Substitutions in a nanobody against an archaeal RNA 2',3'-cyclic phosphodiesterase

The target is an RNA 2',3'-cyclic phosphodiesterase from Archaea: MDVRTFVSIPIPNTSGLDPFMRDLKGIRGIKPSPTAQMHITLKFIGDIPEEKVDVVEECVLKSVSGISKGRISVKGTGAFPNQKAPRIIWAGVETSLPLEKMSADIGSRLEAEGIPFDTKPFKPHITVARVEGRPDISRILHNYSATEFASFICPAVLIMKSELSPKGATHTIMRMCELR

The starting nanobody, numbered sequentially along its chain: QVQLQESGGGLVQAGGSLRLSCTTSGFTKKILLVSWFRQAPGEEREFVGAIIVMLGSTDYADSVKGRFTISRDNAKNTFYLQMNSLKTEDTAVYYCAAAKIVPFNYRRQEGYDYWGQGTQVTVSS

The two are predicted to dock like this:
Amino acid sequence: MDVRTFVSIPIPNTSGLDPFMRDLKGIRGIKPSPTAQMHITLKFIGDIPEEKVDVVEECVLKSVSGISKGRISVKGTGAFPNQKAPRIIWAGVETSLPLEKMSADIGSRLEAEGIPFDTKPFKPHITVARVEGRPDISRILHNYSATEFASFICPAVLIMKSELSPKGATHTIMRMCELR
Amino acid sequence: QVQLQESGGGLVQAGGSLRLSCTTSGFTKKILLVSWFRQAPGEEREFVGAIIVMLGSTDYADSVKGRFTISRDNAKNTFYLQMNSLKTEDTAVYYCAAAKIVPFNYRRQEGYDYWGQGTQVTVSS
Repeated sequence: MDVRTFVSIPIPNTSGLDPFMRDLKGIRGIKPSPTAQMHITLKFIGDIPEEKVDVVEECVLKSVSGISKGRISVKGTGAFPNQKAPRIIWAGVETSLPLEKMSADIGSRLEAEGIPFDTKPFKPHITVARVEGRPDISRILHNYSATEFASFICPAVLIMKSELSPKGATHTIMRMCELR
Repeated sequence: QVQLQESGGGLVQAGGSLRLSCTTSGFTKKILLVSWFRQAPGEEREFVGAIIVMLGSTDYADSVKGRFTISRDNAKNTFYLQMNSLKTEDTAVYYCAAAKIVPFNYRRQEGYDYWGQGTQVTVSS
């Protein structure tokens, strides 16, 4: 049985995003993400056999070995691909944790195990909404461009299962890989 | 094998407080989720609240939010349910439950691998 797998850092308290999410909900074409499922994706893997999840866990444990718990600040806003034709609205990530190195090491170890994964460039962010049509979001993004929405100590890296339903994606935590 | 044991139930007047304990033993390092459920006579077992063990994140049923708090002993094998401002509607057998994953349906009893035997809470008017 295949499981749609990704590696993430959870956001423990998203309440600081509430004003931004409320303003976004007021715009036609904005599809807010569930705040309970917000995260920073370190690596998207996709469908793998369920028995390979233990292999993914070992890859992640080795990739974060020796990395201490560290502070992450959720700050600022942006859009992919850009603000003029946005498809994804995001909150930014500031941290001294080596997220780029962690993501790259996970990818290298997955490749060595023959596990395919998404090779798009890593750009740490928290997806807060998806966009349909072409709403004007530039004013809202500017209003929150210097806002710090959350600050927390990252305790672990999670291995997640995603399941799609008519009501959207739902997430299960399959493994937790604790930092030092 | 993981074993769960509840304690701290009893009789209390409405408006009062109780603290329930759930002591875990056995192979507990694999537990990611601990929750409390309750069952009143003639009713189905219902979700009270949950804690994601390593993260400390909590979630509560609307009927108890603001009145009940889940916490963990830093010695790591005991979880607490602090119940304040108790109402007669809180009368039930309270169960702790544990799971090796954090499933999307963690508010449902089917998401749990291990269960305690329950402790009675009776709230009198």

All structures and binding effects described here come from computation rather than measurement.

1. Q: Does L32H+F104T raise, lower or preserve binding relative to the starting nanobody? A: It lowers predicted binding sharply. In the starting design, the binder's L32 in CDR1 rests against target M176, and its F104 in CDR3 lies against target T170. The mutant cannot be placed reliably on the target, so its contacts are unknown. Both substitutions make a hydrophobic contact residue more polar, which plausibly weakens packing, but neither can be blamed alone. The starting design remains the current lead.

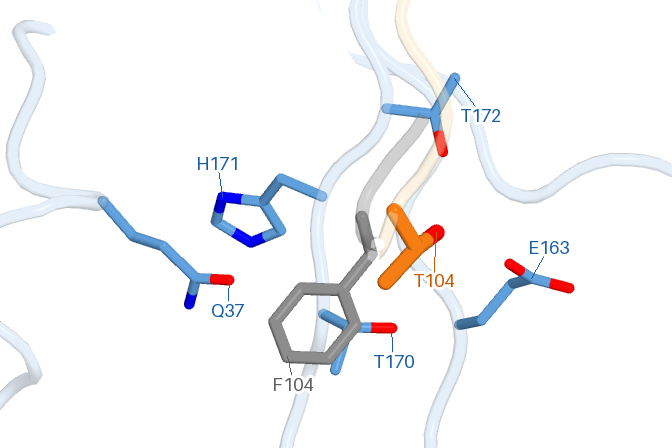
F104T is laid onto the starting design's pose near target T170, H171 and T172, with the old side chain gray, the new one orange and target residues blue. These views use one predicted model apiece and draw its polar contacts as dashes; only those that persist from model to model count as bonds in the text.

2. Q: Does binding get worse or better with L55V+F104L? A: Much worse, according to the prediction. The binder's L55 in CDR2 touches target P10 and M176, while its F104 meets target T170. Both replacements are hydrophobic, yet no dependable binding arrangement emerges. Valine is shorter than leucine and branches closer to the backbone, so it may fail to span the two target residues, although the change at binder position 104 could also contribute. Neither substitution is kept.

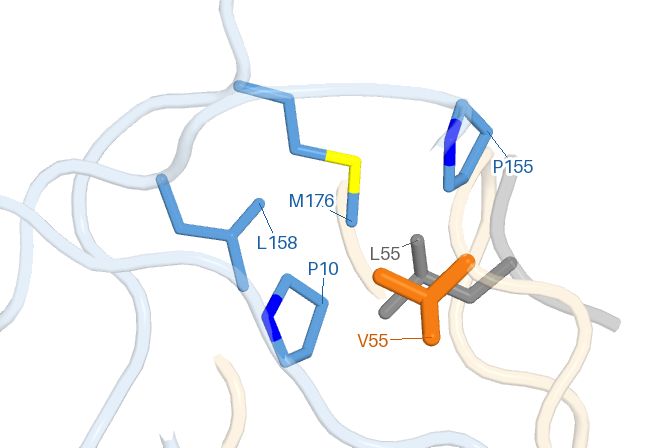
L55V is shown with target P10, P155, L158 and M176.

3. Q: If the current lead acquires L32F+S57T, which way does binding move? A: Steeply downward, the model predicts. The binder's S57 in CDR2 only grazes target P12, whereas its L32 sits against target M176. How the mutant would dock is uncertain. A rigid phenyl ring may fit poorly where leucine fits, but an effect of threonine's extra methyl group cannot be excluded. The current lead stays.

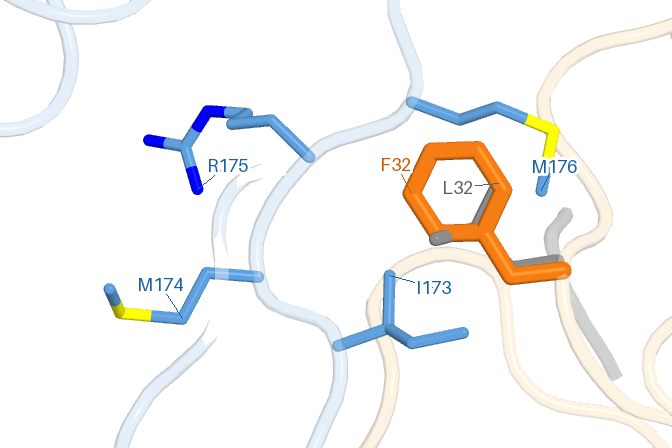
L32F is shown beside the target strand from I173 to M176.

4. Q: Is M54Y+L55F a gain-of-affinity pair? A: No, it greatly reduces predicted affinity. These CDR2 neighbors share target M176, with binder M54 also reaching target E178 and binder L55 reaching target P10. With two aromatic rings in their place, the model finds no convincing complex. The patch may suit aliphatic chains better than broad, flat rings, though one ill-fitting ring could be enough to explain the result. Both substitutions are dropped.

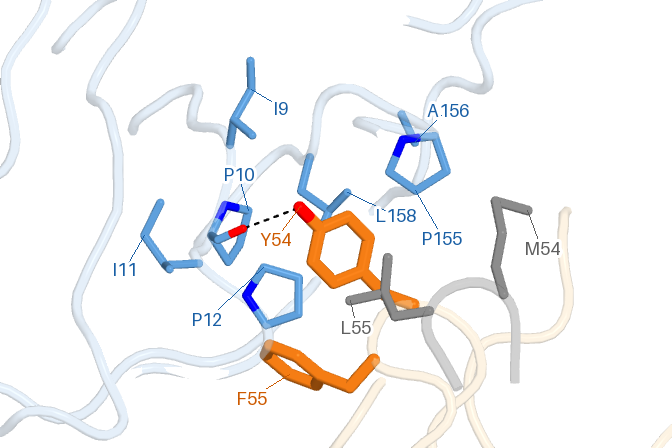
M54Y+L55F is shown with target residues including P10, P12, P155 and L158.

5. Q: How does K29R+K30R stack up against the current lead? A: Ahead of it in predicted binding. Neither CDR1 lysine holds a steady contact with the target. In the mutant, R29 forms a salt bridge with target E57, and R30 forms salt bridges with target D54 and E57, both helix residues. Binder R30 also lies against target R175 despite their like charges, and binder L32 gains a contact with target I173. The binder's charge is unchanged, so the likely advantage is arginine's longer reach and its flat guanidinium group, which can offer a carboxylate two hydrogen bonds. Both substitutions carry forward in the current lead.

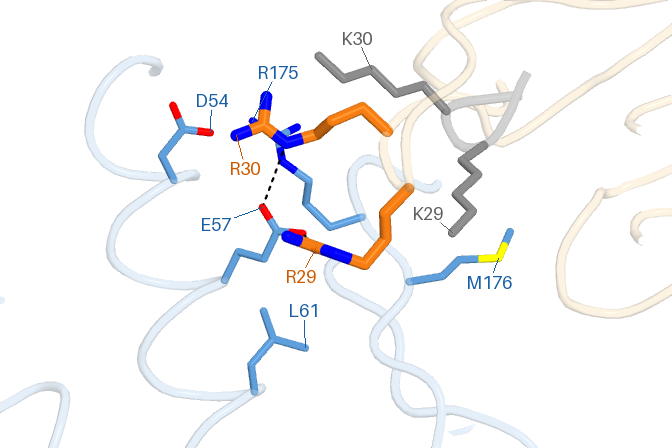
K29R+K30R is shown with target D54, E57, L61 and R175.

6. Q: Is it fair to say that L32F+I101L outperforms the current lead? A: No, it is predicted to underperform by a wide margin. Binder L32 now nestles against target I173, R175 and M176, and binder I101 in CDR3 touches target T172. The mutant has no trustworthy docked structure. This second setback involving L32F adds to the suspicion that the ring is too bulky here. It again has a partner, however, and moving the branch point at binder position 101 could matter too. The pair is set aside.

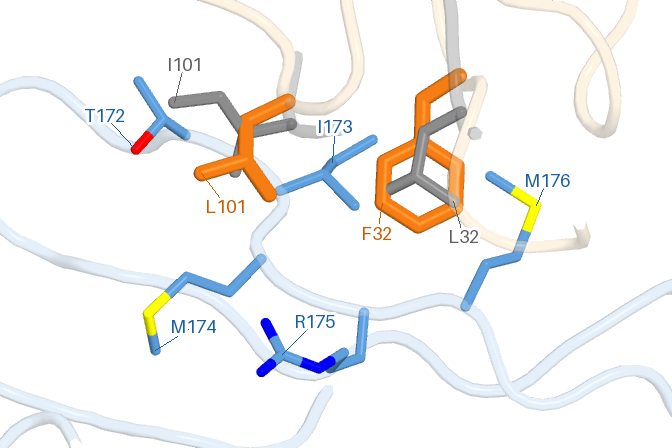
L32F+I101L is shown along the target strand from T172 to M176.

7. Q: Does R30K+V102N raise, lower or preserve binding? A: It lowers computed binding a great deal. In the current lead, R30 pairs with target D54 and E57 and leans on target R175. Binder V102 in CDR3 both packs against target I173 and shares a backbone-to-backbone hydrogen bond with it. The mutant's placement is unresolved. Lysine keeps the charge but makes no steady contact here in the starting design, and asparagine puts a polar amide in place of the hydrocarbon that meets the target's isoleucine. Either could account for the loss, and neither is kept.

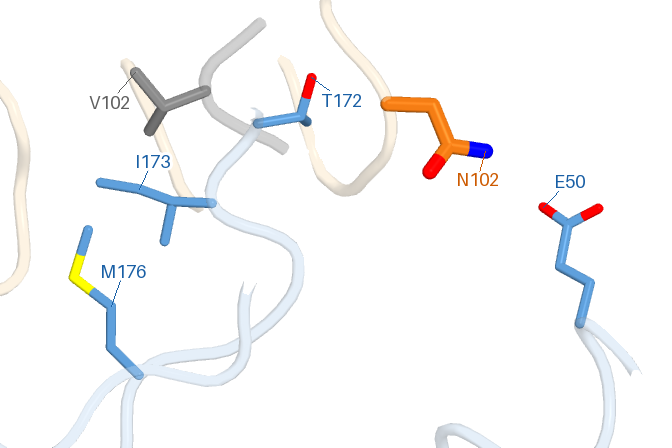
V102N is laid onto the earlier design's pose near target T172, I173 and M176.

8. Q: Is binding worse or better with L32E+I101S? A: Far worse, the calculation suggests. Binder L32 and I101 together cover target T172, I173, R175 and M176, and without them no reliable complex is modelled. Glutamate might seem a good partner for target R175, but it would also bring a charge beside the nonpolar I173 and M176 of that strand. Serine, meanwhile, offers much less packing surface than isoleucine. Lost hydrophobic contact is a reasonable inference, and the current lead is unchanged.

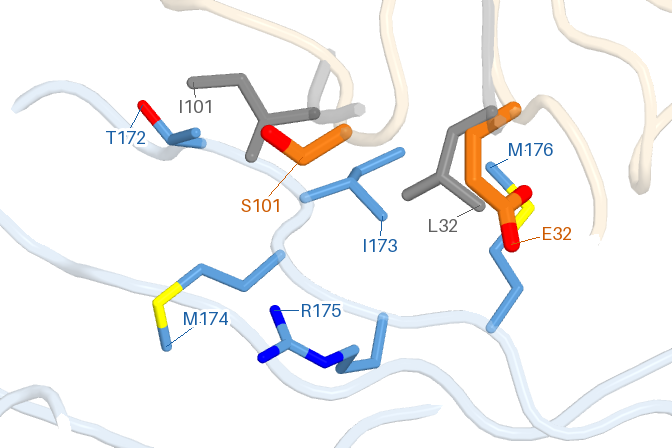
L32E+I101S is laid onto the earlier design's pose beside target T172 through M176.

9. Q: Suppose the current lead takes on R29Y+P103Q: where does binding go? A: A long way down, in the prediction. Binder R29 forms a salt bridge with target E57, while binder P103 in CDR3 only brushes target T172. The mutant's contacts cannot be read with confidence. Tyrosine lacks the charge needed for that bridge, and replacing proline may loosen the loop next to binder V102, so even the lightly touching residue could share the blame. Neither substitution goes forward.

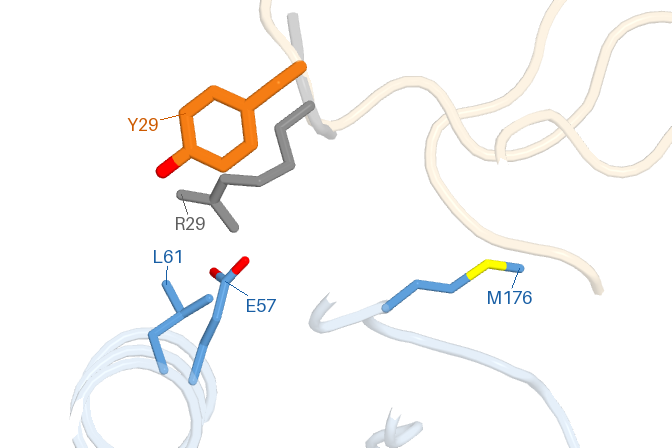
R29Y is laid onto the earlier design's pose near target E57, L61 and M176.

10. Q: Does V53L+F104P bring a gain of affinity? A: Yes, predicted affinity improves. Binder position 53 in CDR2 has no lasting target contact as either valine or leucine. At binder position 104, phenylalanine touches only target T170, whereas proline touches both T170 and T172. Binder I101 also picks up target M174. Proline restricts the backbone and may settle CDR3 against the target strand, which would explain how a smaller residue reaches more of it. An indirect contribution from V53L remains possible, and both substitutions join the current lead.

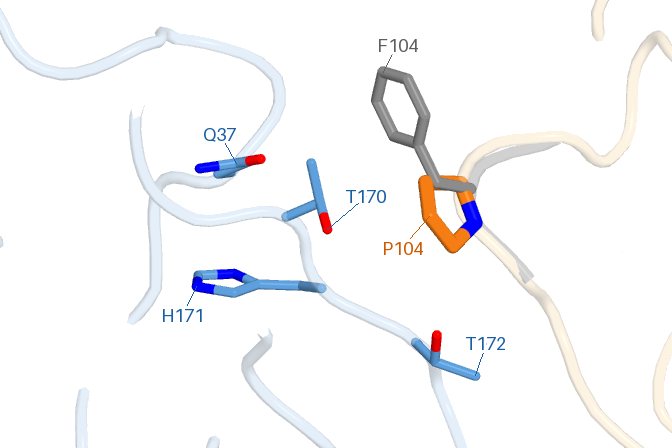
F104P is shown with target Q37, T170, H171 and T172.

11. Q: How does M54L+G111V compare with the current lead? A: It comes out ahead in modelled binding. Binder L54 meets target M176 and E178 just as methionine does, and binder position 111 in CDR3 has no steady target contact before or after. Binder P104 even loses its contact with target T172, so the contacts do not explain the gain. Both new residues are less flexible than those they replace, which might help hold the loops in shape. This mutant becomes the current lead.

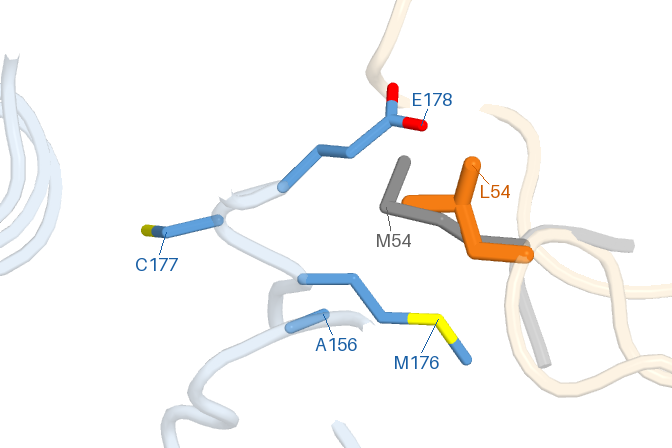
M54L is shown with target A156, M176, C177 and E178.

12. Q: Is it true that R29F+V102I outperforms the current lead? A: No, its predicted binding falls far short. In the current lead, R29 bridges to target E57 and also rests on target L61, while the mutant's F29 holds no steady contact at all. Binder I102 keeps both the backbone hydrogen bond and the packing with target I173. Elsewhere, binder R30 loses its packing against target R175, and binder P104 leaves target T170. The contacts point toward R29F as the costlier change, though they do not prove V102I harmless. Both are discarded.

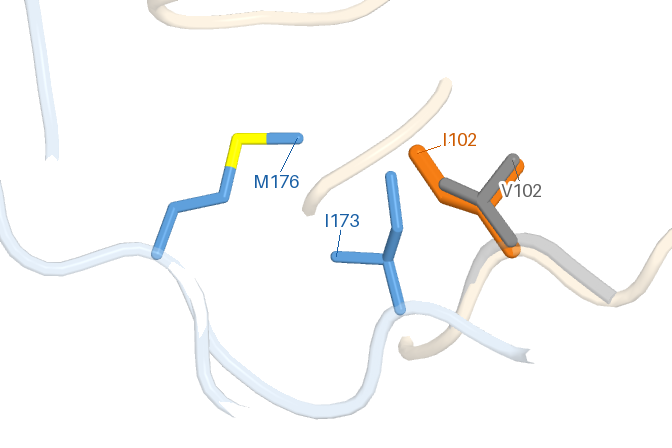
V102I is shown with target I173 and M176.

13. Q: Is binding raised, lowered or preserved by L54I+V102F? A: It is predicted to be greatly lowered. Binder L54 lies against target M176 and E178, and binder V102 holds target I173 through both backbone and side chain. No credible docking is found for the mutant. Isoleucine branches next to the backbone, unlike leucine or methionine, and phenylalanine is much larger than valine, so a mismatch of shape at either site is plausible. The current lead stands.

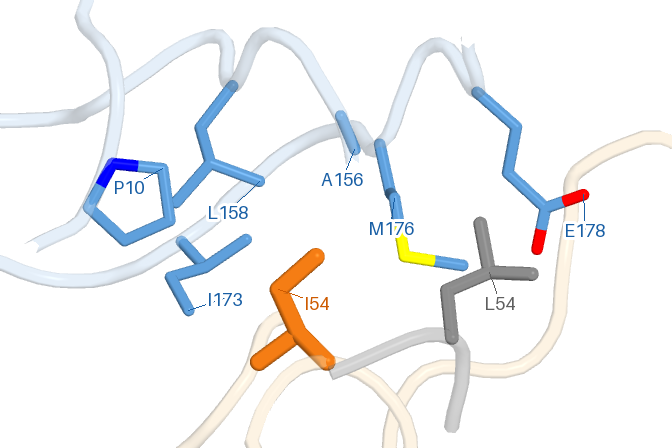
L54I is shown with target residues including A156, L158, M176 and E178.

14. Q: Can you tell whether binding to the target gets worse or better with I101V+V102Y? A: Much worse, by the model's estimate. Shortening binder I101 to valine turns its packing against target T172 into a faint touch on T172 and I173. Binder Y102 retains the backbone hydrogen bond and the contact with target I173, so a ring can be accommodated there, but binder P104 loses target T170. Binder R30 regains a salt bridge with target D54 that has lapsed in the current lead, without rescuing the mutant. A looser fit of CDR3 along the strand is a likely cause, and neither substitution is adopted.

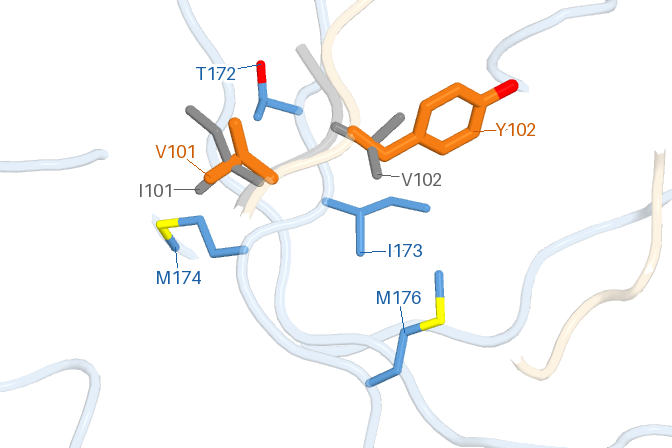
I101V+V102Y is shown with target T172, I173, M174 and M176.

15. Q: If L55M+K100A is added to the current lead, in which direction does binding move? A: It is expected to drop steeply. Binder L55 touches target P10, L158 and M176, whereas methionine keeps only P10. Binder position 100 in CDR3 just skims target M174 as either lysine or alanine. Packing is also lost between binder R30 and target R175, and between binder P104 and target H171. Leucine's forked end probably fills its hydrophobic patch better than an unbranched chain, though removing the lysine may have effects of its own. The pair is not kept.

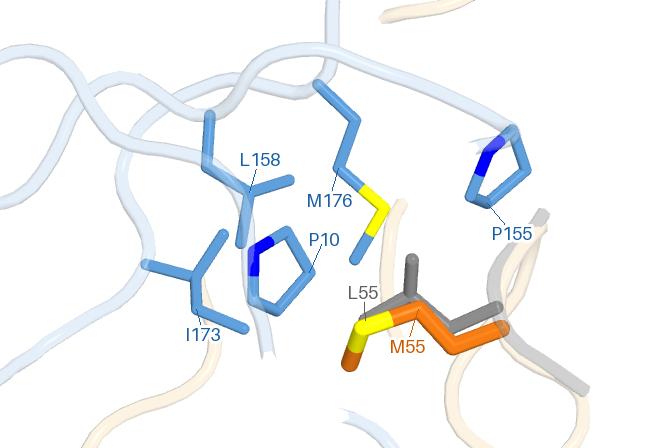
L55M is shown with target P10, P155, L158, I173 and M176.

The best design of the series is mutant 11, which carries K29R+K30R+V53L+M54L+F104P+G111V. It is predicted to bind far better than the starting nanobody, and its interface is modelled with confidence.

Its sequence is: QVQLQESGGGLVQAGGSLRLSCTTSGFTRRILLVSWFRQAPGEEREFVGAIILLLGSTDYADSVKGRFTISRDNAKNTFYLQMNSLKTEDTAVYYCAAAKIVPPNYRRQEVYDYWGQGTQVTVSS

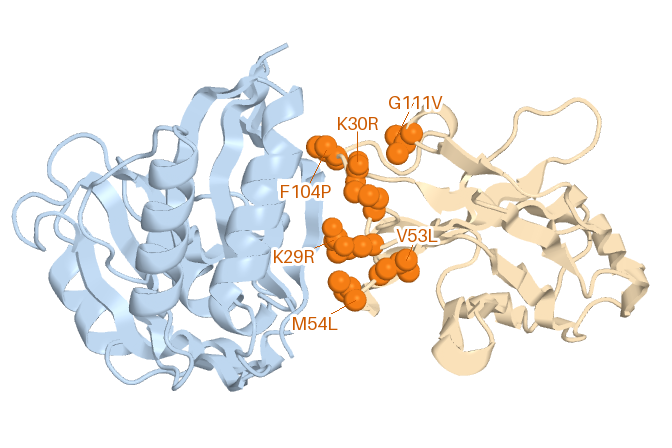
The whole final complex is shown with the target pale blue, the binder pale orange and the side chains that differ from the start as orange spheres.

The predictions favor a binder that lays closely fitting nonpolar side chains along the target strand from T170 to E178. Target M176 is the hub, shared by three binder leucines: L32 also reaches target I173 and R175, L54 reaches target E178, and L55 reaches target P10 and L158. In CDR3, the favored residues are isoleucine at 101 against target T172, valine at 102 with its backbone bonded to target I173, and proline at 104 against target T170 and H171.

Beside this strand, the predictions favor arginines at binder positions 29 and 30. R29 pairs with target E57 and rests on target L61. R30 lies against target R175 in the best design, and its salt bridges appear in only some models. Binder L53 and V111 accompany predicted gains but have no demonstrated role of their own.

The mutants predicted to bind poorly suggest what to avoid: polar or charged residues at the binder's hydrophobic contacts, aromatic rings at binder positions 29, 32, 54, 55 and 102, and the assumption that similar aliphatic side chains are interchangeable. Because every substitution is tested with a partner, these preferences at single positions remain inferences.